The target is a DUF192 domain-containing protein from Archaea.

Target sequence: MPHILKYNGMAIAENIEFARTVVSQTLGLMFRRHIPPGYAMVFVLRKPSSVNVHMLFMRFPIDVIFLNNEKKIAGLSRLNPWTGHKAMKNIKYVIETHAGSIERYDLSIGGQMEFEDI

Starting minibinder: FKNLTPEEREELLKELAFAFKGPMFAALKQINDTEGTRKEIEELPPEFGEVFMPLLEEYIKEQQ

Backbone model:
């Protein structure tokens, strides 16, 4: 059973890949040609940390959702390949998903994300 | 790695190392498991191992 990423009762991703290891968090979505429908990569940090998202070796734009320890949205950004970057503090989860998701699901700062953290 | 010349291969490895270092060091700081990371790297294709392993060793040296 795949995990589901929900926002306001809406399933925004049903094809979730968790990045928990050093190699997986280093690579992220680098070198991928595309991501499948309903896909999100969820970076799970051990504790709230300063994070810096770069778009080196990325082939397509993405939407990035930064969550605090309560899984509330602390930041939202659309990042383009190579030139995109964003840094934030006190972040527990980073979600990388299809560009356009922020508008499609009306994501907003302070909103509550729901998913099972494994 | 395609059939690159030695010079093209060396340049690509340098570019990957520059791109990987920041994210890798950040992940190492919060995961804090250098031996588990070493095992993970040893399971990668050799081309990625050539990039990741020197970076891991650099991180370990900086912790001393």
């Amino acid at each position: 059973m795949p995990h589901i990423l929900k926002y306001n009762g809406m399933a925004i991703a049903e094809n979730i890949e968790f990045a928990r290891t050093v190699v997986s968090q280093t690579l992220g979505l680098m070198f991928r040609r595309h991501i499948p429908p309903g896909y999100a990569m969820v970076f799970v940090l051990r504790k709230p940390s300063s994070v810096n998202v770069h778009m080196l070796f990325m082939r397509f734009p993405i939407d990035v959702i930064f969550l605090n320890n309560e899984k509330k949205i602390a930041g939202l950004s659309r990042l383009n390949p190579w030139t995109g970057h964003k840094a934030m503090k006190n972040i527990k989860y980073v979600i990388e998903t299809h560009a356009g998701s922020i508008e499609r699901y009306d994501l907003s700062i302070g909103g509550q994300m729901e998913f099972e953290d494994i | 790695f395609k059939n690159l010349t030695p010079e093209e291969r060396e340049e690509l490895l340098k570019e990957l190392a520059f791109a990987f270092k920041g994210p890798m060091f950040a992940a190492l700081k919060q995961i804090n498991d250098t031996e588990g990371t070493r095992k993970e790297i040893e399971e990668l294709p050799p081309e990625f191992g050539e990039v990741f392993m020197p970076l891991l060793e650099e991180y370990i040296k900086e912790q001393q």

All structures and binding changes here are computed rather than measured, reflecting how each variant's interface fares in a prediction.

## Variant 1

What happens with glutamine in place of the binder's Leu28, which touches target Val22, and arginine in place of Glu40, which hydrogen-bonds to target Thr21 and the Val23 backbone?

The modelled interface deteriorates sharply, leaving no reliable pose. Arginine probably cannot accept glutamate's hydrogen bonds, though either edit could be responsible.

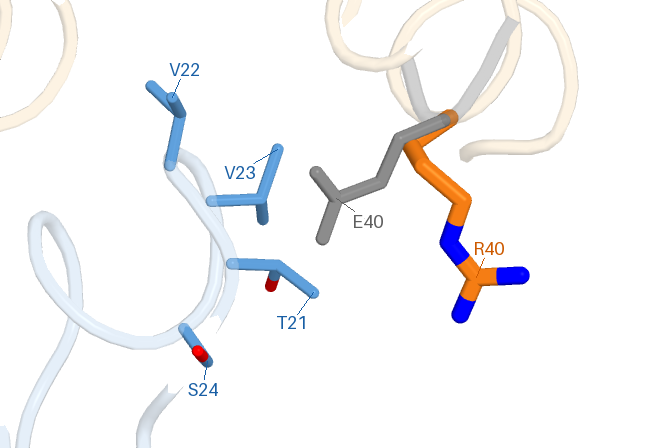
Arginine (orange) in place of Glu40 (gray), overlaid on the earlier pose, with target Thr21 and Val23 (blue). The close-ups each come from a single predicted structure, whose polar contacts are dashed; the discussion ignores those that don't recur across predictions.

## Variant 2

Binder Phe20 lies against target Thr26, Leu27, Met30 and Phe31, and binder Leu44 against target Val23. What about histidine in place of Phe20 and serine in place of Leu44?

This variant comes out far behind in the prediction, with its placement uncertain. Both edits add polarity, which likely suits this largely hydrophobic surface poorly.

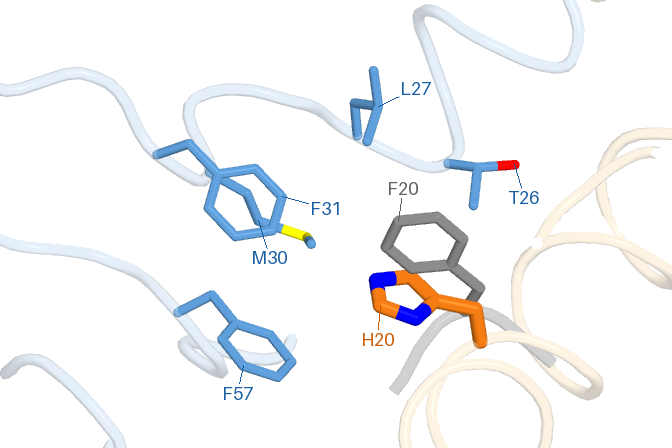
Histidine in place of Phe20, with target Thr26, Leu27, Met30 and Phe31.

## Variant 3

Binder Ala19 touches target Leu56 and Phe57. How does methionine in its place fare?

It is expected to reduce affinity. Methionine keeps both partners, but binder Leu16 loses target Phe31, and binder Pro23 and Met24 lose target Thr26. The added bulk may shift the first helix.

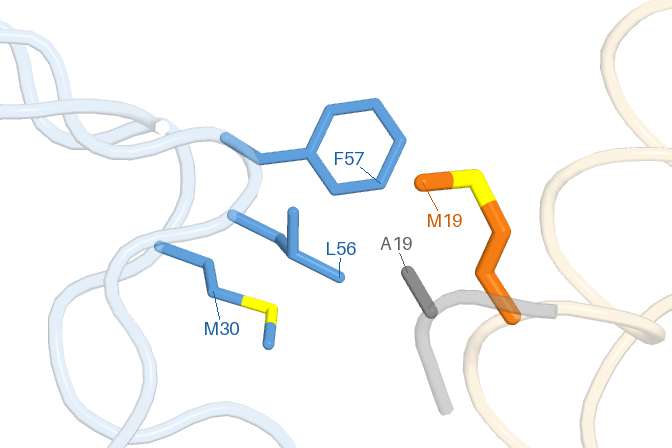
Methionine in place of Ala19, with target Leu56 and Phe57.

## Variant 4

What follows from valine in place of Leu28, beside target Val22, and leucine in place of Phe52, which covers target Val23, Thr26 and Leu27?

The modelled interface deteriorates. Val28 retains its contact, while Leu52 only grazes target Val23 and Thr26. Leucine may lack the reach, although its effect is not isolated.

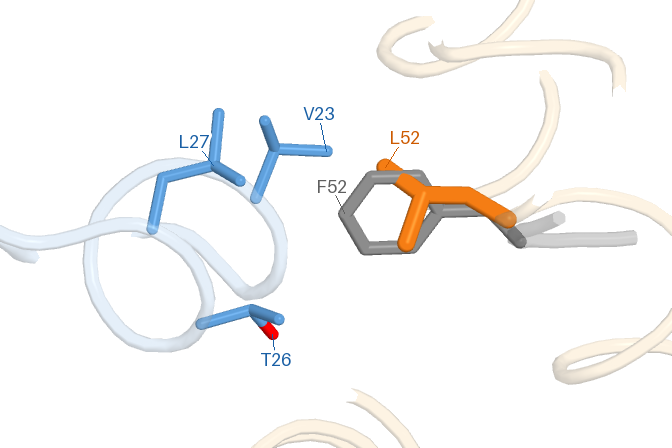
Leucine in place of Phe52, with target Val23, Thr26 and Leu27.

## Variant 5

Binder Met24 touches target Val22 and Thr26; binder Gln30 hydrogen-bonds to target Gln25 and the Arg46 backbone. What do phenylalanine in place of Met24 and glutamate in place of Gln30 do?

Together they are expected to reduce affinity greatly. Phe24 keeps the same partners, but Glu30 lacks the bond to target Gln25, and other first-helix contacts disappear. Losing glutamine's hydrogen-bond donor may contribute.

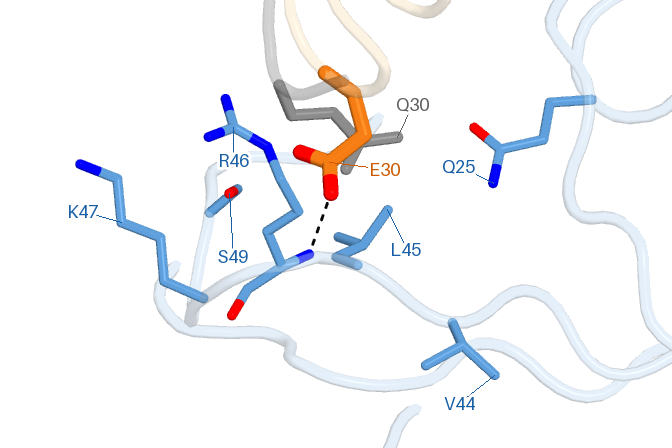
Glutamate in place of Gln30, with target Gln25, Leu45 and Arg46.

## Variant 6

Binder Thr37 rests on target Val22, and binder Glu40 bonds to target Thr21 and Val23. What if tyrosine takes the place of both?

The pair comes out far behind in the prediction, without a dependable pose. The rings may crowd this end of the target helix.

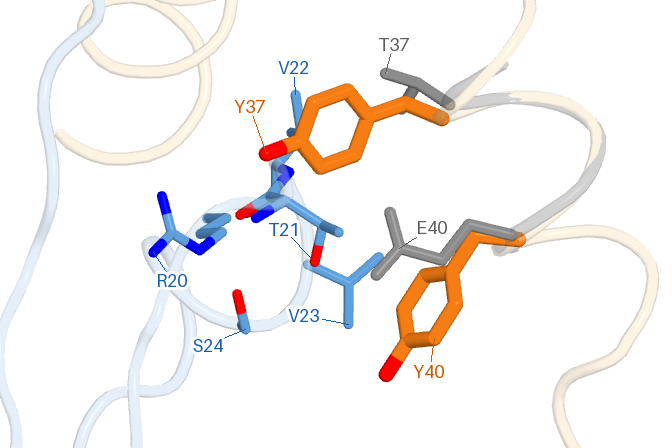
Tyrosines in place of Thr37 and Glu40, overlaid on the earlier pose, with target Thr21, Val22 and Val23.

## Variant 7

How does the binder respond to leucine in place of Ala19, against target Leu56 and Phe57, and lysine in place of Asn32, which brushes target Arg46?

Its modelled interface deteriorates. Leu19 loses target Leu56, and Lys32 brings positive charge near target Arg46. The contacts lost with Met19 vanish again, suggesting crowding, perhaps compounded by repulsion.

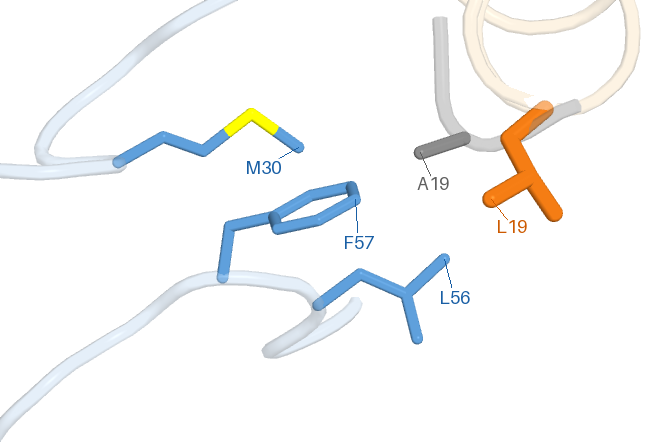
Leucine in place of Ala19, with target Leu56 and Phe57.

## Variant 8

What comes of methionine in place of Leu28, on target Val22, and serine in place of Glu40, bonded to target Thr21 and Val23?

The variant comes out behind in the prediction. Met28 preserves its contact, but Ser40 only skims target Val23. Serine seems too short to make the hydrogen bonds.

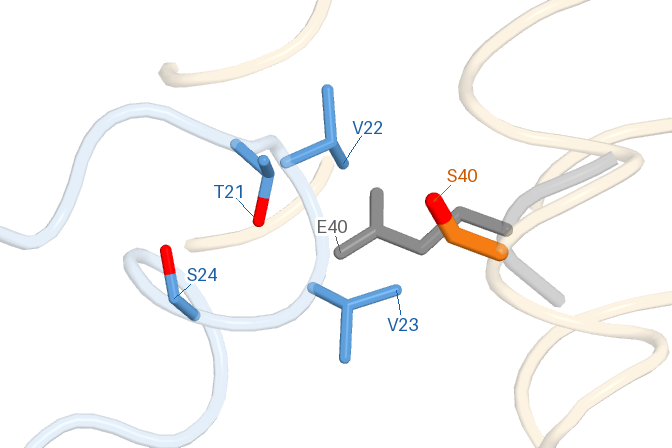
Serine in place of Glu40, with target Thr21 and Val23.

## Variant 9

Binder Gln30 leans on target Leu45 while bonding to target Gln25 and Arg46. What does tryptophan in place of Gln30 do?

A large reduction in affinity is expected, and no trustworthy pose emerges. The bulky ring probably cannot reproduce the slender amide's hydrogen bonds.

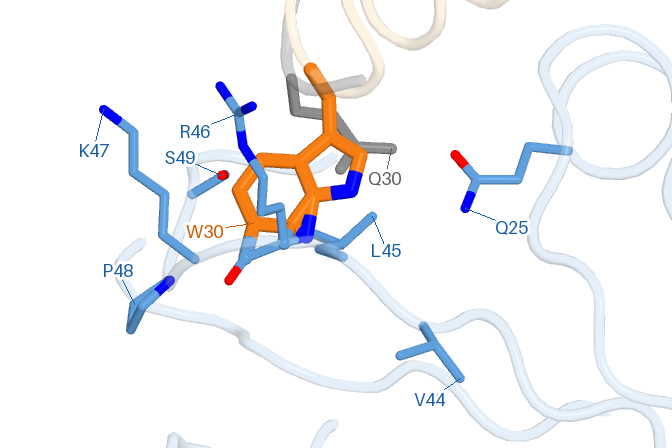
Tryptophan in place of Gln30, with target Gln25, Leu45 and Arg46.

## Variant 10

What about methionine in place of Phe52, whose ring meets target Val23, Thr26 and Leu27?

The modelled interface improves, and the edit is carried forward. Met52 keeps these partners, although binder Met24 loses target Val22. A long, flexible side chain may fit this surface better than a rigid ring or shorter, branched leucine.

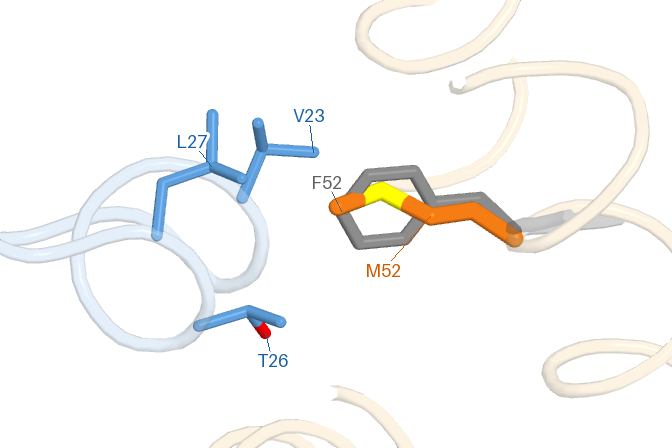
Methionine in place of Phe52, with target Val23, Thr26 and Leu27.

## Variant 11

In the best design so far, Ala19 touches target Leu56 and Phe57, and its backbone bonds to target His54. What happens with methionine in place of Ala19 and threonine in place of Ile31, which contacts target Thr21 and Val22?

The prediction puts this variant far behind. Met19 loses the His54 bond, and Thr31 loses target Thr21. Crowding at one site and thinner packing at the other may combine.

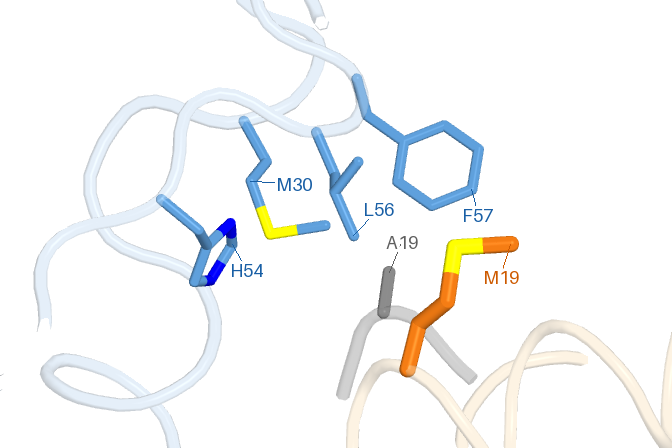
Methionine in place of Ala19, with target His54, Leu56 and Phe57.

## Variant 12

Binder Phe20 occupies the patch around target Leu27 and Met30, while binder Ile31 meets target Thr21 and Val22. How does arginine in place of each fare?

The modelled interface deteriorates severely, with no clear binding position. Burying charge against these mostly nonpolar surfaces is probably costly.

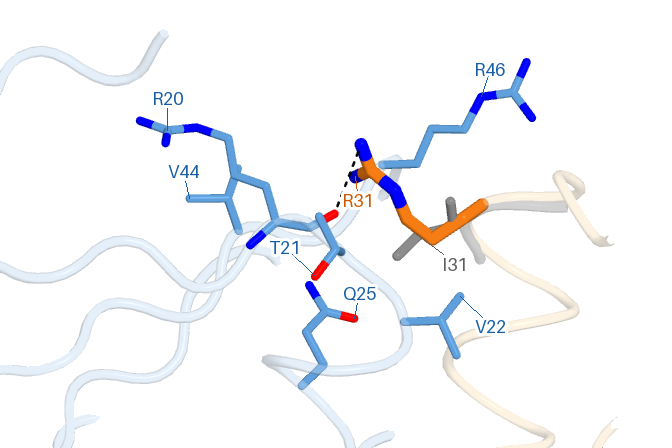
Arginine in place of Ile31, with target Arg20, Thr21, Val22 and Arg46.

## Variant 13

What does asparagine do in place of Ala19, next to target His54, Leu56 and Phe57?

The edit is expected to reduce affinity. Asn19 keeps the hydrophobic partners but loses the backbone bond to target His54, and binder Phe18 loses target Leu56. Like methionine and leucine, asparagine may simply be too large.

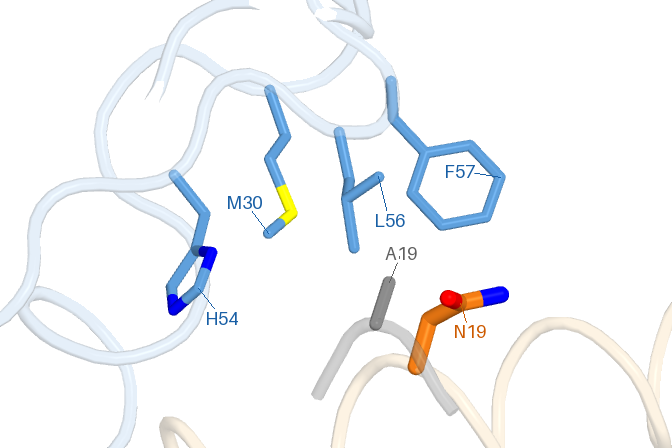
Asparagine in place of Ala19, with target His54, Leu56 and Phe57.

## Variant 14

Binder Gln30 now bonds to target Ser49 and the Arg46 and Lys47 backbones. What follows from phenylalanine in its place, plus lysine in place of Leu28, beside target Val22?

The variant comes out far behind in the prediction and cannot be placed reliably. Phenylalanine's ring cannot supply those bonds, and lysine may suit a hydrophobic neighbour poorly.

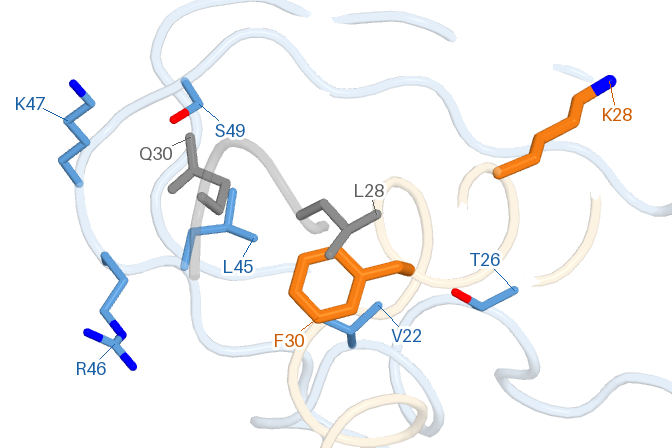
Phenylalanine in place of Gln30 and lysine in place of Leu28, overlaid on the earlier pose, with target Val22, Arg46 and Ser49.

## Variant 15

What about asparagine in place of Gln30, bonded to the target's Arg46 loop, and arginine in place of Glu40, bonded to target Thr21?

These edits are expected to reduce affinity sharply, and the pose is uncertain. Both polar anchors may be disrupted, so asparagine's own effect remains unknown.

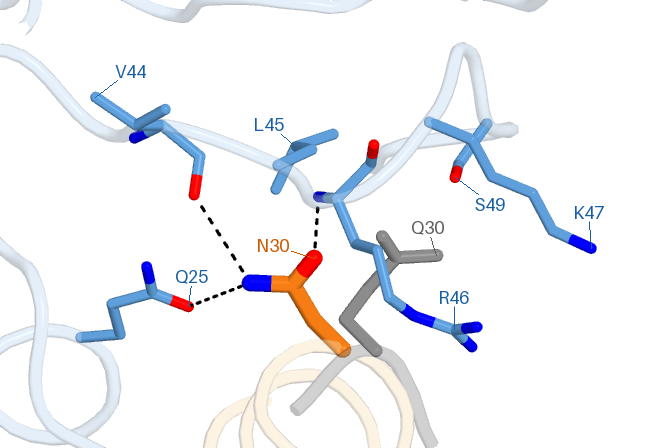
Asparagine in place of Gln30, with target Arg46, Lys47 and Ser49.

## Variant 16

Binder Leu13 has no consistent target contact, and binder Glu15 just grazes target Phe57. How do lysine in place of Leu13 and alanine in place of Glu15 fare?

They come out ahead in the prediction, and both are kept. Ala15 settles against target Phe57, while Lys13 makes no lasting contact. Removing charge beside the ring plausibly helps, though neither edit is tested alone.

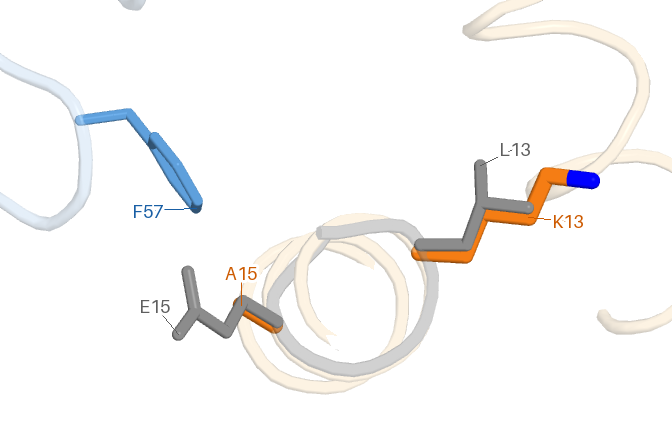
Alanine in place of Glu15 and lysine in place of Leu13, with target Phe57.

## Variant 17

What happens with methionine in place of Phe1, which lacks a stable target partner, and isoleucine in place of Phe48, which touches target Phe31?

The pair is expected to enhance affinity and joins the best design so far. Ile48 still touches target Phe31, and Met1 gains no partner, so the contacts do not explain the gain.

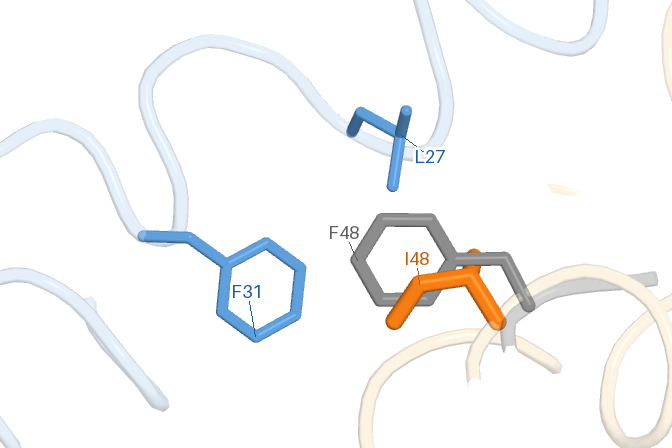
Isoleucine in place of Phe48, with target Leu27 and Phe31.

## Variant 18

What results from valine in place of Glu40, bonded to target Thr21, and alanine in place of Met52, against target Val23, Thr26 and Leu27?

The modelled interface deteriorates greatly, leaving the pose unresolved. Valine's side chain cannot hydrogen-bond, and alanine probably leaves a gap.

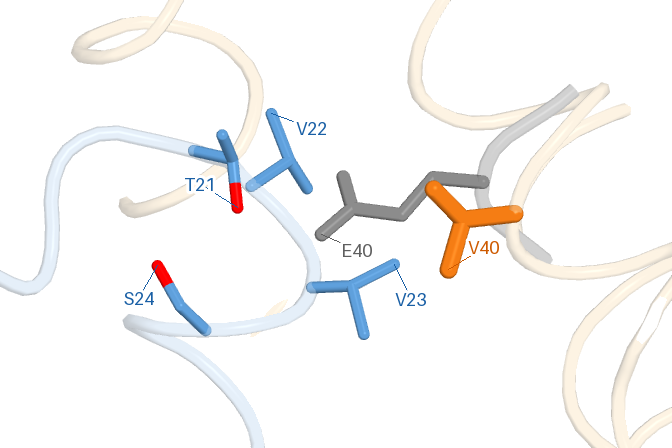
Valine in place of Glu40, overlaid on the earlier pose, with target Thr21 and Val23.

## What the target wants

Variant 17 is the overall best, far ahead of the start in the prediction and with a confidently modelled interface. It carries Met1, Lys13, Ala15, Ile48 and Met52.

Final sequence: MKNLTPEEREELKKALAFAFKGPMFAALKQINDTEGTRKEIEELPPEIGEVMMPLLEEYIKEQQ

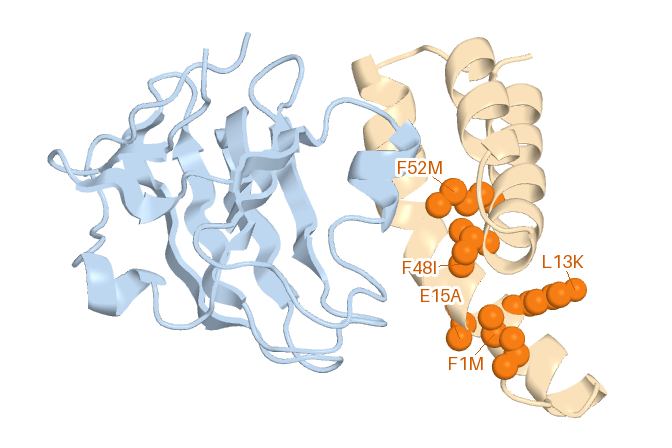
The final complex, with the target pale blue, the binder pale orange and changed side chains as orange spheres.

The predictions favor hydrophobic coverage of the target from Val22 to Phe31, supplied by binder Phe20, Leu28, Ile31, Leu44, Ile48 and Met52. Flexible methionine at 52 is the only individually isolated gain. Near target Leu56 and Phe57 they favor small side chains: alanine at binder position 19 and, less certainly, 15. They also favor keeping two polar anchors, binder Gln30 at the target's Arg46 backbone and binder Glu40 at target Thr21.

The predictions argue against enlarging Ala19 or putting a bulky ring at 30. On the weaker evidence of paired edits, they also disfavor replacing Glu40, shortening residue 52, or introducing polar or charged side chains at binder positions 20, 28, 31 and 44.